Substitutions in a helical minibinder against a YlbF family regulator

A tryptophan, the only one in the target, lay in the helical surface addressed by this 73-residue minibinder. The target was a YlbF family regulator from Bacillota, or possibly one domain of it. Every structure and every effect on binding described here came from computation, and none was measured.

Target sequence: MTDVDKSIVELAKSLGEDLADTEEFKQKQESEEVLRQNEEARKLVKEFKNLKNSFERMERLGAALTDKNRQQLKDAEEKAMQHPMVKEWYEKSQNFYDLVIKVNEKMQEMMINSTKK

Starting binder: ERERERERRRRMMEAFLIIMILFMIFEQNLIKYVEENGGDSEEAKKEIKEIMKVFNKAFRKALEDMEWDLIAD

The binder had two helices. At the outset, the first lay against target M107, Q108, M111 and I112. The second ran past target I101 and Y97 to the tryptophan, W89, which met binder E67, W68 and I71. Each variant was compared with the working design, the best found up to that point.

Step 1. E27Q, in the first helix, was predicted to be tolerated. The glutamate had hydrogen-bonded to target Q108, whereas the glutamine rested against Q108 and M111 without that bond. Binder F23 gained contacts while binder M24, Q28 and I31 lost some, so the changes may have balanced out. The starting sequence remained the working design.

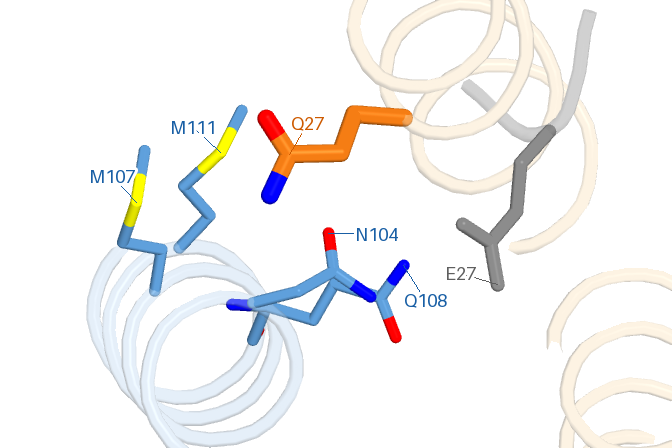
E27Q near target N104, M107, Q108 and M111, with the old binder laid onto the new pose, the old side chain in gray, the new one in orange and target residues in blue. Throughout, dashed lines are the polar contacts of just the one model drawn; the text counts only contacts that most of the models share.

Step 2. I71P with A72R, at the end of the second helix, ranked worse. Binder I71 had nestled among target E32, L35, R36 and W89, and binder A72 had touched target K49. The variant could not be placed reliably, so its contacts were unknown. Proline tends to disrupt a helix, and arginine might be repelled by the target lysine, but neither was tested alone. Both were dropped.

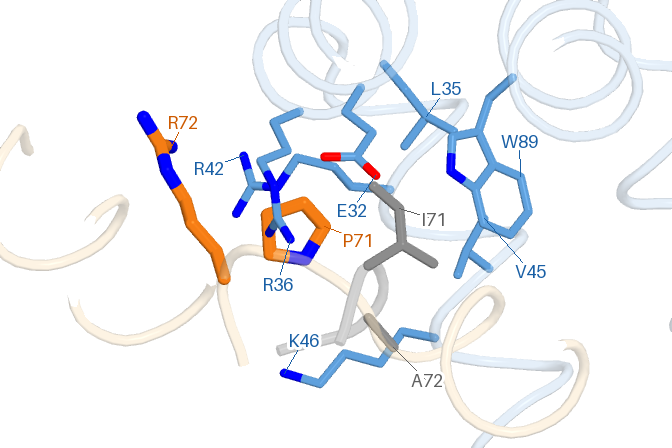
I71P and A72R, with the variant laid onto the earlier design's pose, beside target E32, L35, R36, R42, V45, K46 and W89.

Step 3. E67G, in the second helix, gave a better predicted binder. The glutamate had lain against target K28, W89 and Y97, with a salt bridge to K28 and a hydrogen bond to Y97, but it also sat close to the like charge of target E32. Glycine only grazed the two aromatic rings. Relief from repulsion or crowding may have outweighed the lost bonds. E67G entered the working design.

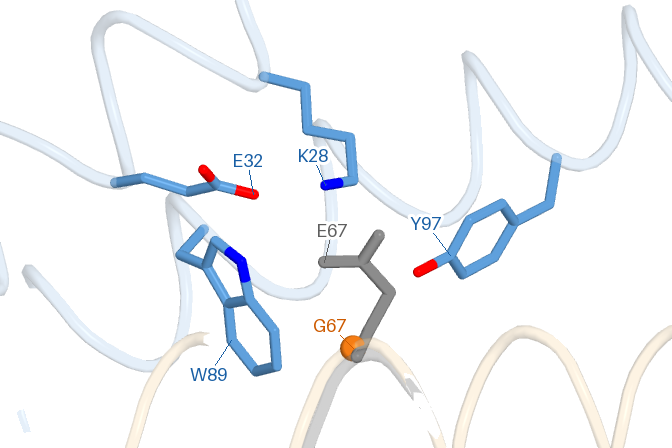
E67G with target K28, E32, W89 and Y97.

Step 4. M13I with F59L left the ranking about level. Neither residue at binder position 13, in the first helix, held a consistent target contact. In the second helix, F59 had touched target V100 and N104, while leucine touched I101 and N104, trading one aliphatic partner for another. The pair was not kept.

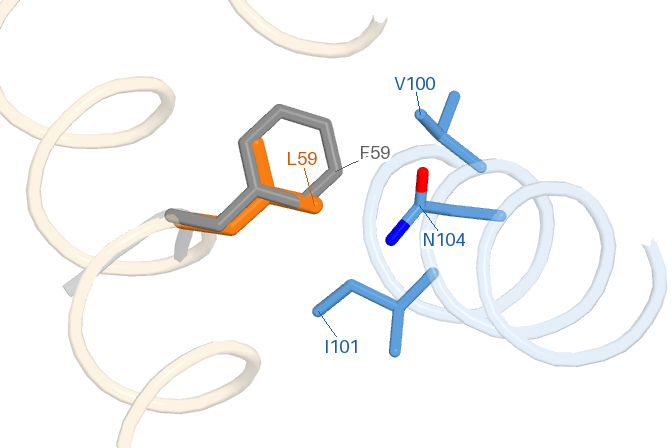
F59L with target V100, I101 and N104.

Step 5. I31V, D65E and L70N together were predicted to be neutral. In the first helix, the shorter valine lost isoleucine's contact with target M111 and only brushed T115. In the second, E65 preserved the salt bridge to target K52 without the aspartate's close approach to target E56. Binder N70 kept the backbone hydrogen bond to target R36 and added another bond to it. Small gains and losses may have cancelled, and the working design stood.

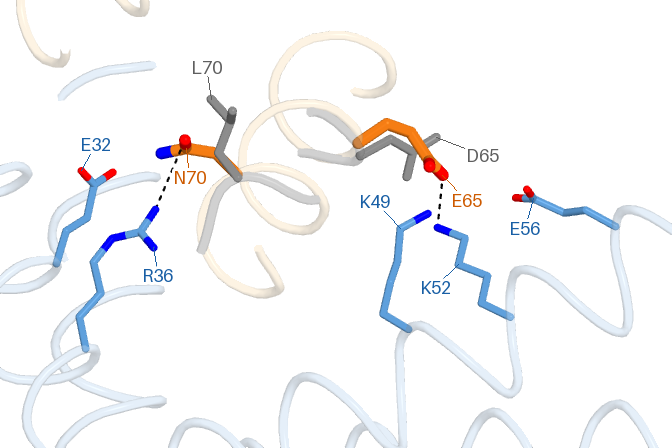
D65E and L70N among target E32, R36, K49, K52 and E56.

Step 6. D73E, at the binder's C-terminus, made no clear difference to predicted binding. Aspartate had skimmed target R36 and K49, and glutamate skimmed R36 and K46. Far away, binder M13 picked up target F96. The terminal acid seemed too loosely engaged for its length to matter, and the substitution was set aside.

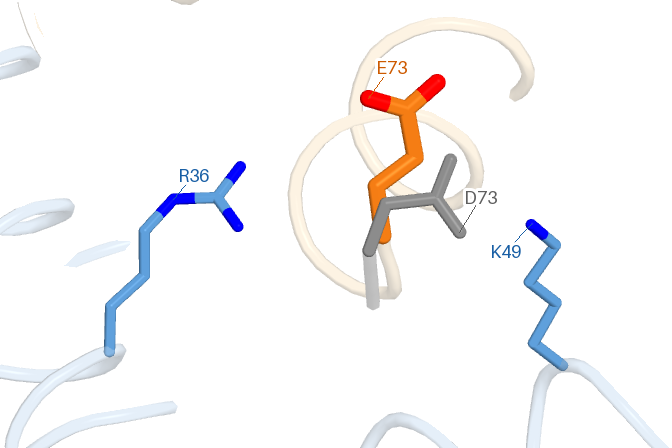
D73E with target R36 and K49.

Step 7. F23H with F59Y ranked about the same as the working design. Binder F23, in the first helix, had made only glancing contact with target N104 and Q108, and histidine held none consistently. Binder Y59 kept target V100 and exchanged N104 for I101, with no hydrogen bond seen from its hydroxyl. Binder M20 also reached target M107. Neither substitution was retained.

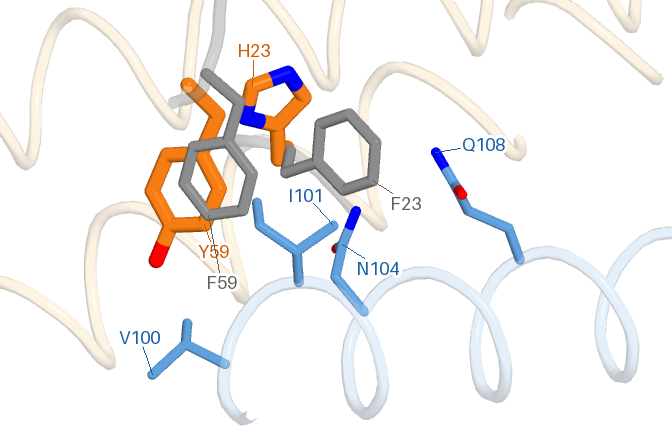
F59Y and F23H with target V100, I101, N104 and Q108.

Step 8. M52F, F59L and I71L, all in the second helix, produced a far better predicted binder. Binder F52 covered target Q108 and I112 as methionine had, but with a broader, more rigid side chain. Binder L59 again moved from target V100 to I101. Binder L71 kept target E32, L35 and W89, reached V45 and made a backbone hydrogen bond to R36.

The first helix also gained contacts: binder M13 with target L19, binder M20 with target V100, and a hydrogen bond from binder E27 to target N104. Binder N56 lost its bond to target E105, and binder W68 left target Y90. The helices may have seated better overall, but no single substitution could be credited. All three were carried forward.

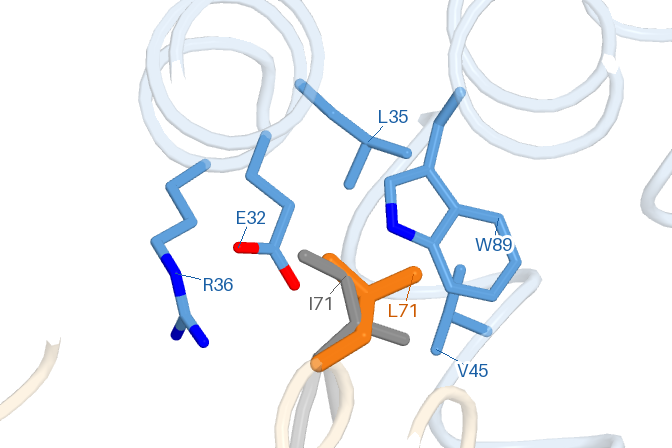
I71L among target E32, L35, R36, V45 and W89.

Step 9. E5R, R8I and I31V, along the first helix, were predicted to be damaging. Binder R5 replaced a repulsion from target E33 with a salt bridge, but approached the positive target R36. Binder I8 gave up arginine's contact with R36, along with that repulsion. Binder V31 touched target T115 instead of M111 and I112. Binder M13 lost target G16 and L19, and binder F16 lost target F96. The lost hydrophobic contact may have outweighed the new salt bridge. The set was discarded.

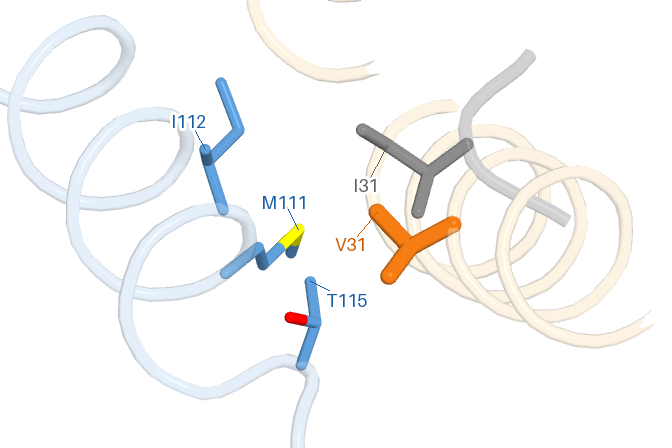
I31V with target M111, I112 and T115.

Step 10. L70D, near the end of the second helix, ranked worse. Aspartate kept the backbone hydrogen bond to target R36 and added a salt bridge to it, but came close to target E32. Binder E27 also lost its bond to target N104. Uncharged asparagine had been tolerated here among the substitutions of step 5, which suggested that the negative charge was the problem. Leucine stayed.

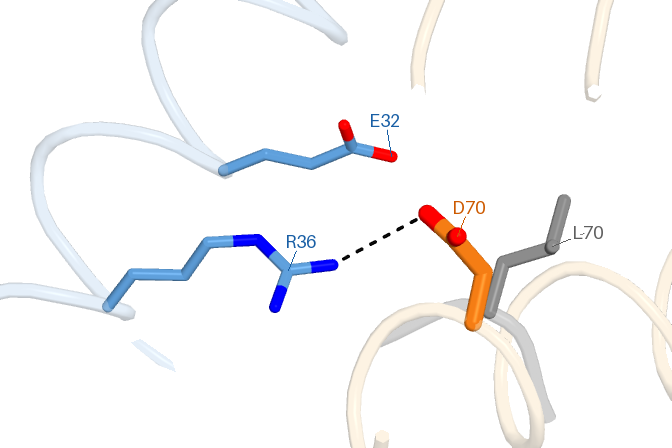
L70D with target E32 and R36.

Step 11. M24F, in the first helix, was predicted to be highly advantageous. Methionine had touched only target M107, while phenylalanine spanned M107 and M111. Flexible, sulfur-containing methionine side chains mould well around aromatic rings, and fuller coverage of this hydrophobic patch probably explained the gain. M24F joined the working design.

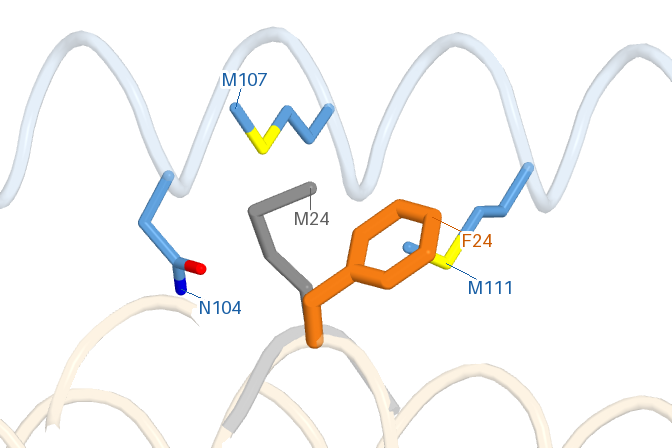
M24F with target N104, M107 and M111.

Step 12. L17F, also in the first helix, made a far poorer predicted binder. Leucine had sat over target G16, where the absence of a side chain lets a partner approach closely. Phenylalanine lay against target A12 and K13 instead, and binder M13 lost target G16 and F96. The ring was probably too bulky for this spot and displaced its neighbour. Leucine was retained.

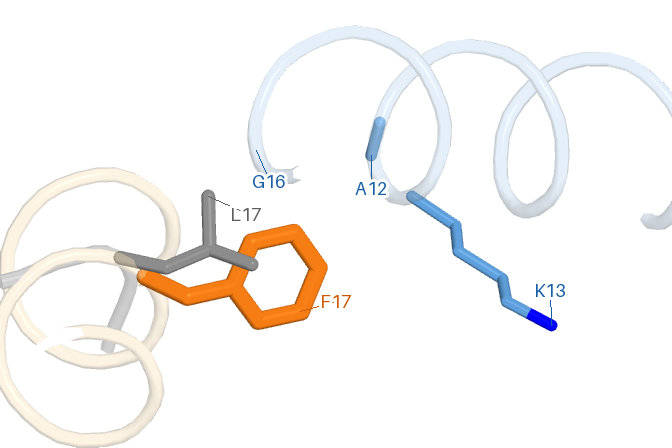
L17F with target A12, K13 and G16.

Step 13. D69E, in the second helix, was predicted to be tolerated. The longer acid turned a simple contact with target K49 into a salt bridge, and binder K45 reached target K116. Exposed salt bridges compete with water and often contribute little, which may have been the case here. The working design did not change.

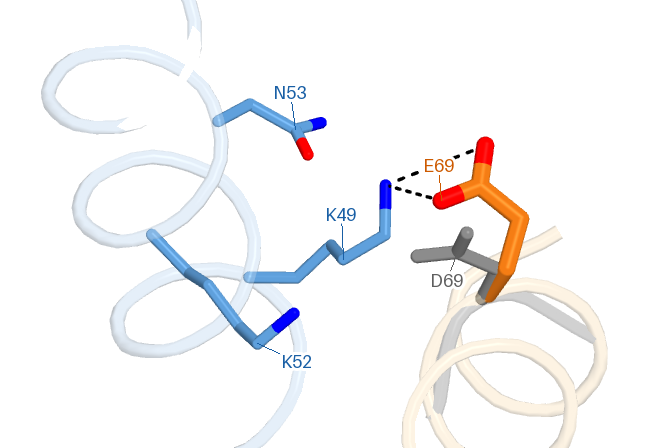
D69E with target K49, K52 and N53.

Step 14. G67A ranked far worse. Glycine had lightly touched target W89 and Y97, whereas alanine pressed against W89. In the other helix, binder M12 lost target F25 and Q29. Since glycine had also outranked glutamate, even a methyl group may have hindered close seating here, although the contacts alone did not explain so large a drop. Glycine was kept.

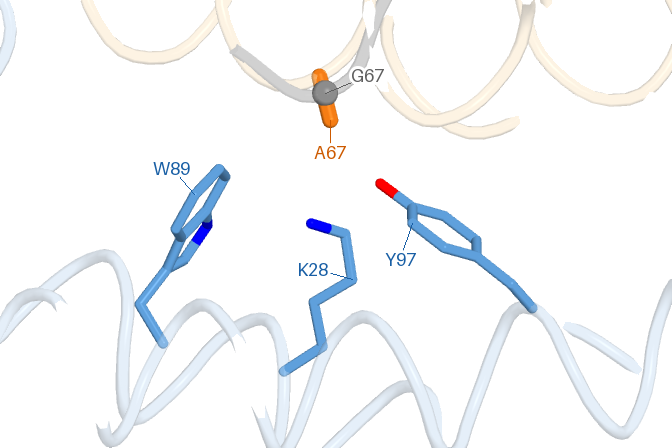
G67A with target K28, W89 and Y97.

Step 15. R9Q with M13L, in the first helix, gave a poorer predicted binder. Binder Q9 kept target Q29 but lost arginine's contact with F25. Binder M13 had by now stretched across target G16, L19, A20, F25 and F96, and leucine reached only A20 and F25. Binder F16 also lost target F25. Long, unbranched side chains appeared to suit this patch, though the two effects were not separated. Both substitutions were rejected.

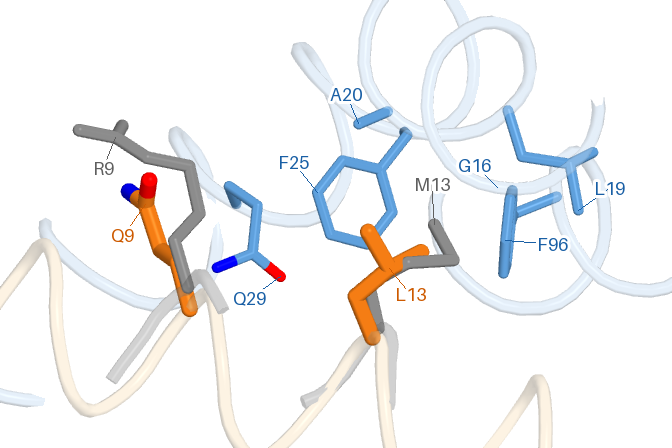
M13L and R9Q with target G16, L19, A20, F25, Q29 and F96.

Step 16. F16V with E27Q, both in the first helix, was predicted to be advantageous. Binder F16 had touched target F25, K28, F96 and Y97, and valine kept only F96. Binder Q27 matched glutamate's hydrogen bonds to target N104 and Q108 and its contact with M111. Binder M12 gained target K28, and binder N56 gained target I101. The smaller valine may have eased crowding. E27Q alone had been neutral in step 1, but in a different background, so the credit remained shared. Both entered the working design.

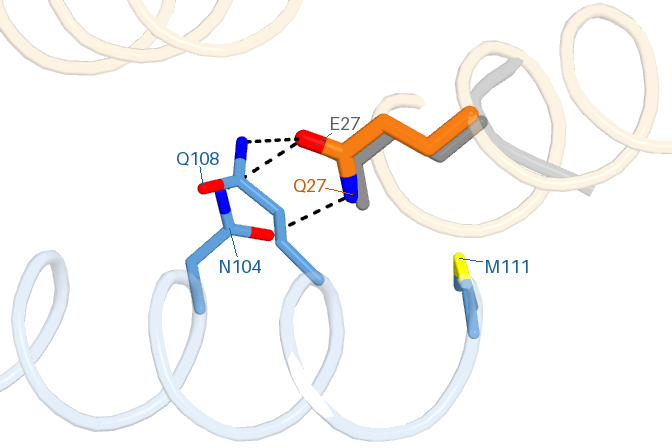
E27Q with target N104, Q108 and M111.

Step 17. L59F with A72E, in the second helix, ranked far worse. The restored phenylalanine added target V100 to leucine's I101 and N104, while binder M20 lost V100. Binder E72 touched target K49, as alanine had, without a salt bridge, and binder W68 also reached that lysine. Binder K45 lost target I112, and binder F52 lost its backbone hydrogen bond to target Q108. The ring may have competed with binder M20, but exchanges at position 59 had been tolerated earlier, and A72E could equally have been responsible. Neither was kept.

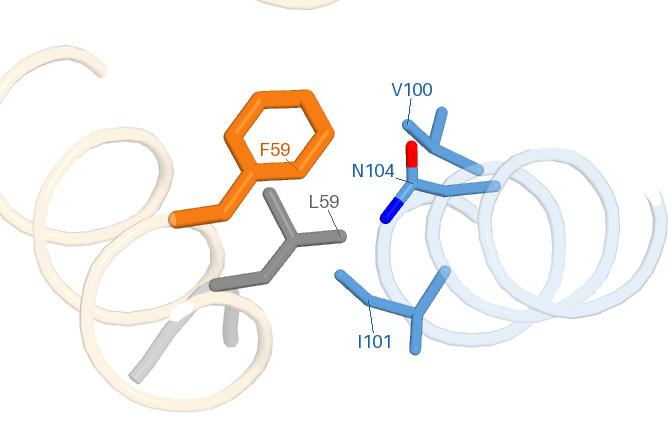
L59F with target V100, I101 and N104.

Step 18. M20L with F52T, one in each helix, was predicted to be severely damaging. Binder M20 had filled the space between target L19, V100 and V103, while leucine merely brushed L15, V100 and N104. Threonine at binder position 52 lost target I112 and the backbone bond to Q108. Binder M13, Q27 and E35 also lost interactions, and new ones from binder V16 and N56 did not compensate. Both substitutions thinned the hydrophobic interface, the likely cause of the drop, and both were discarded.

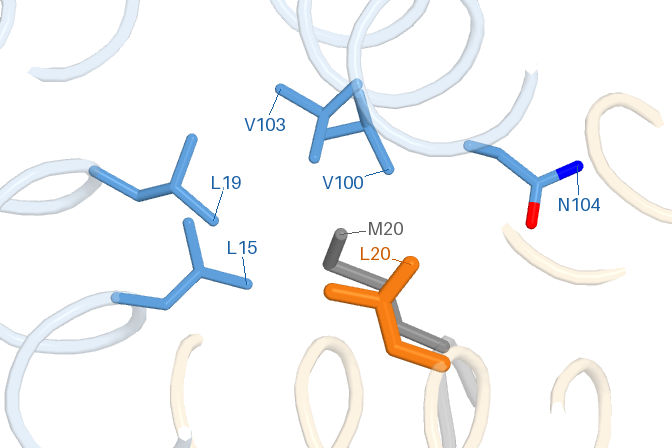
M20L with target L15, L19, V100, V103 and N104.

The best design overall was the one from step 16, carrying F16V, M24F, E27Q, M52F, F59L, G67 in place of glutamate, and I71L. It ranked far better than the start, and its interface was predicted with confidence.

Final binder: ERERERERRRRMMEAVLIIMILFFIFQQNLIKYVEENGGDSEEAKKEIKEIFKVFNKALRKALEDMGWDLLAD

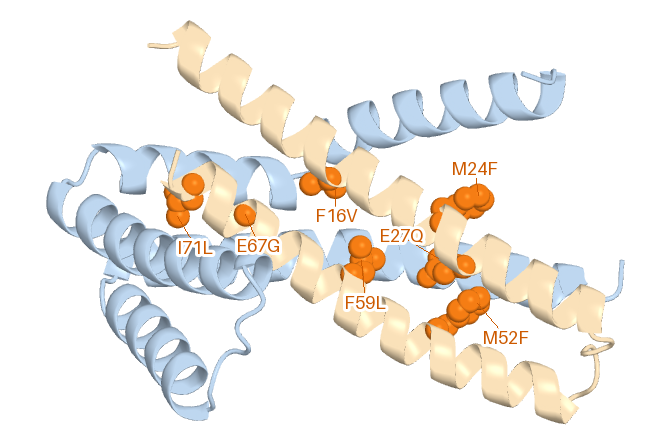
The whole final complex, with the target in pale blue, the binder in pale orange and the side chains that differ from the start as orange spheres.

For this target, the predictions favored close hydrophobic fit along both binder helices. The clearest single-position preferences were phenylalanine at binder 24 by target M111, leucine rather than phenylalanine at binder 17 over target G16, and glycine at binder 67 beside target W89 and Y97.

Combined substitutions supported, less directly, long flexible methionines at binder 13 and 20 for the surface formed by target L19, F25, F96, V100 and V103, with a small valine at binder 16. They also supported an aromatic ring at binder 52 against target Q108 and I112, and leucines at binder 59 and 71 against target I101 and the L35, V45 and W89 cluster. Either glutamine or glutamate at binder 27 could hydrogen-bond to target N104 and Q108. Binder R60, L63, E64 and W68 stayed in the interface but were never varied.

The predictions argued against added bulk at binder 17 or 67, an acid at binder 70 near target E32, and shortening binder 20 and 52 together. They also disfavored proline at binder 71 paired with arginine at 72. New salt bridges at the rim brought no predicted gain in any variant that formed them.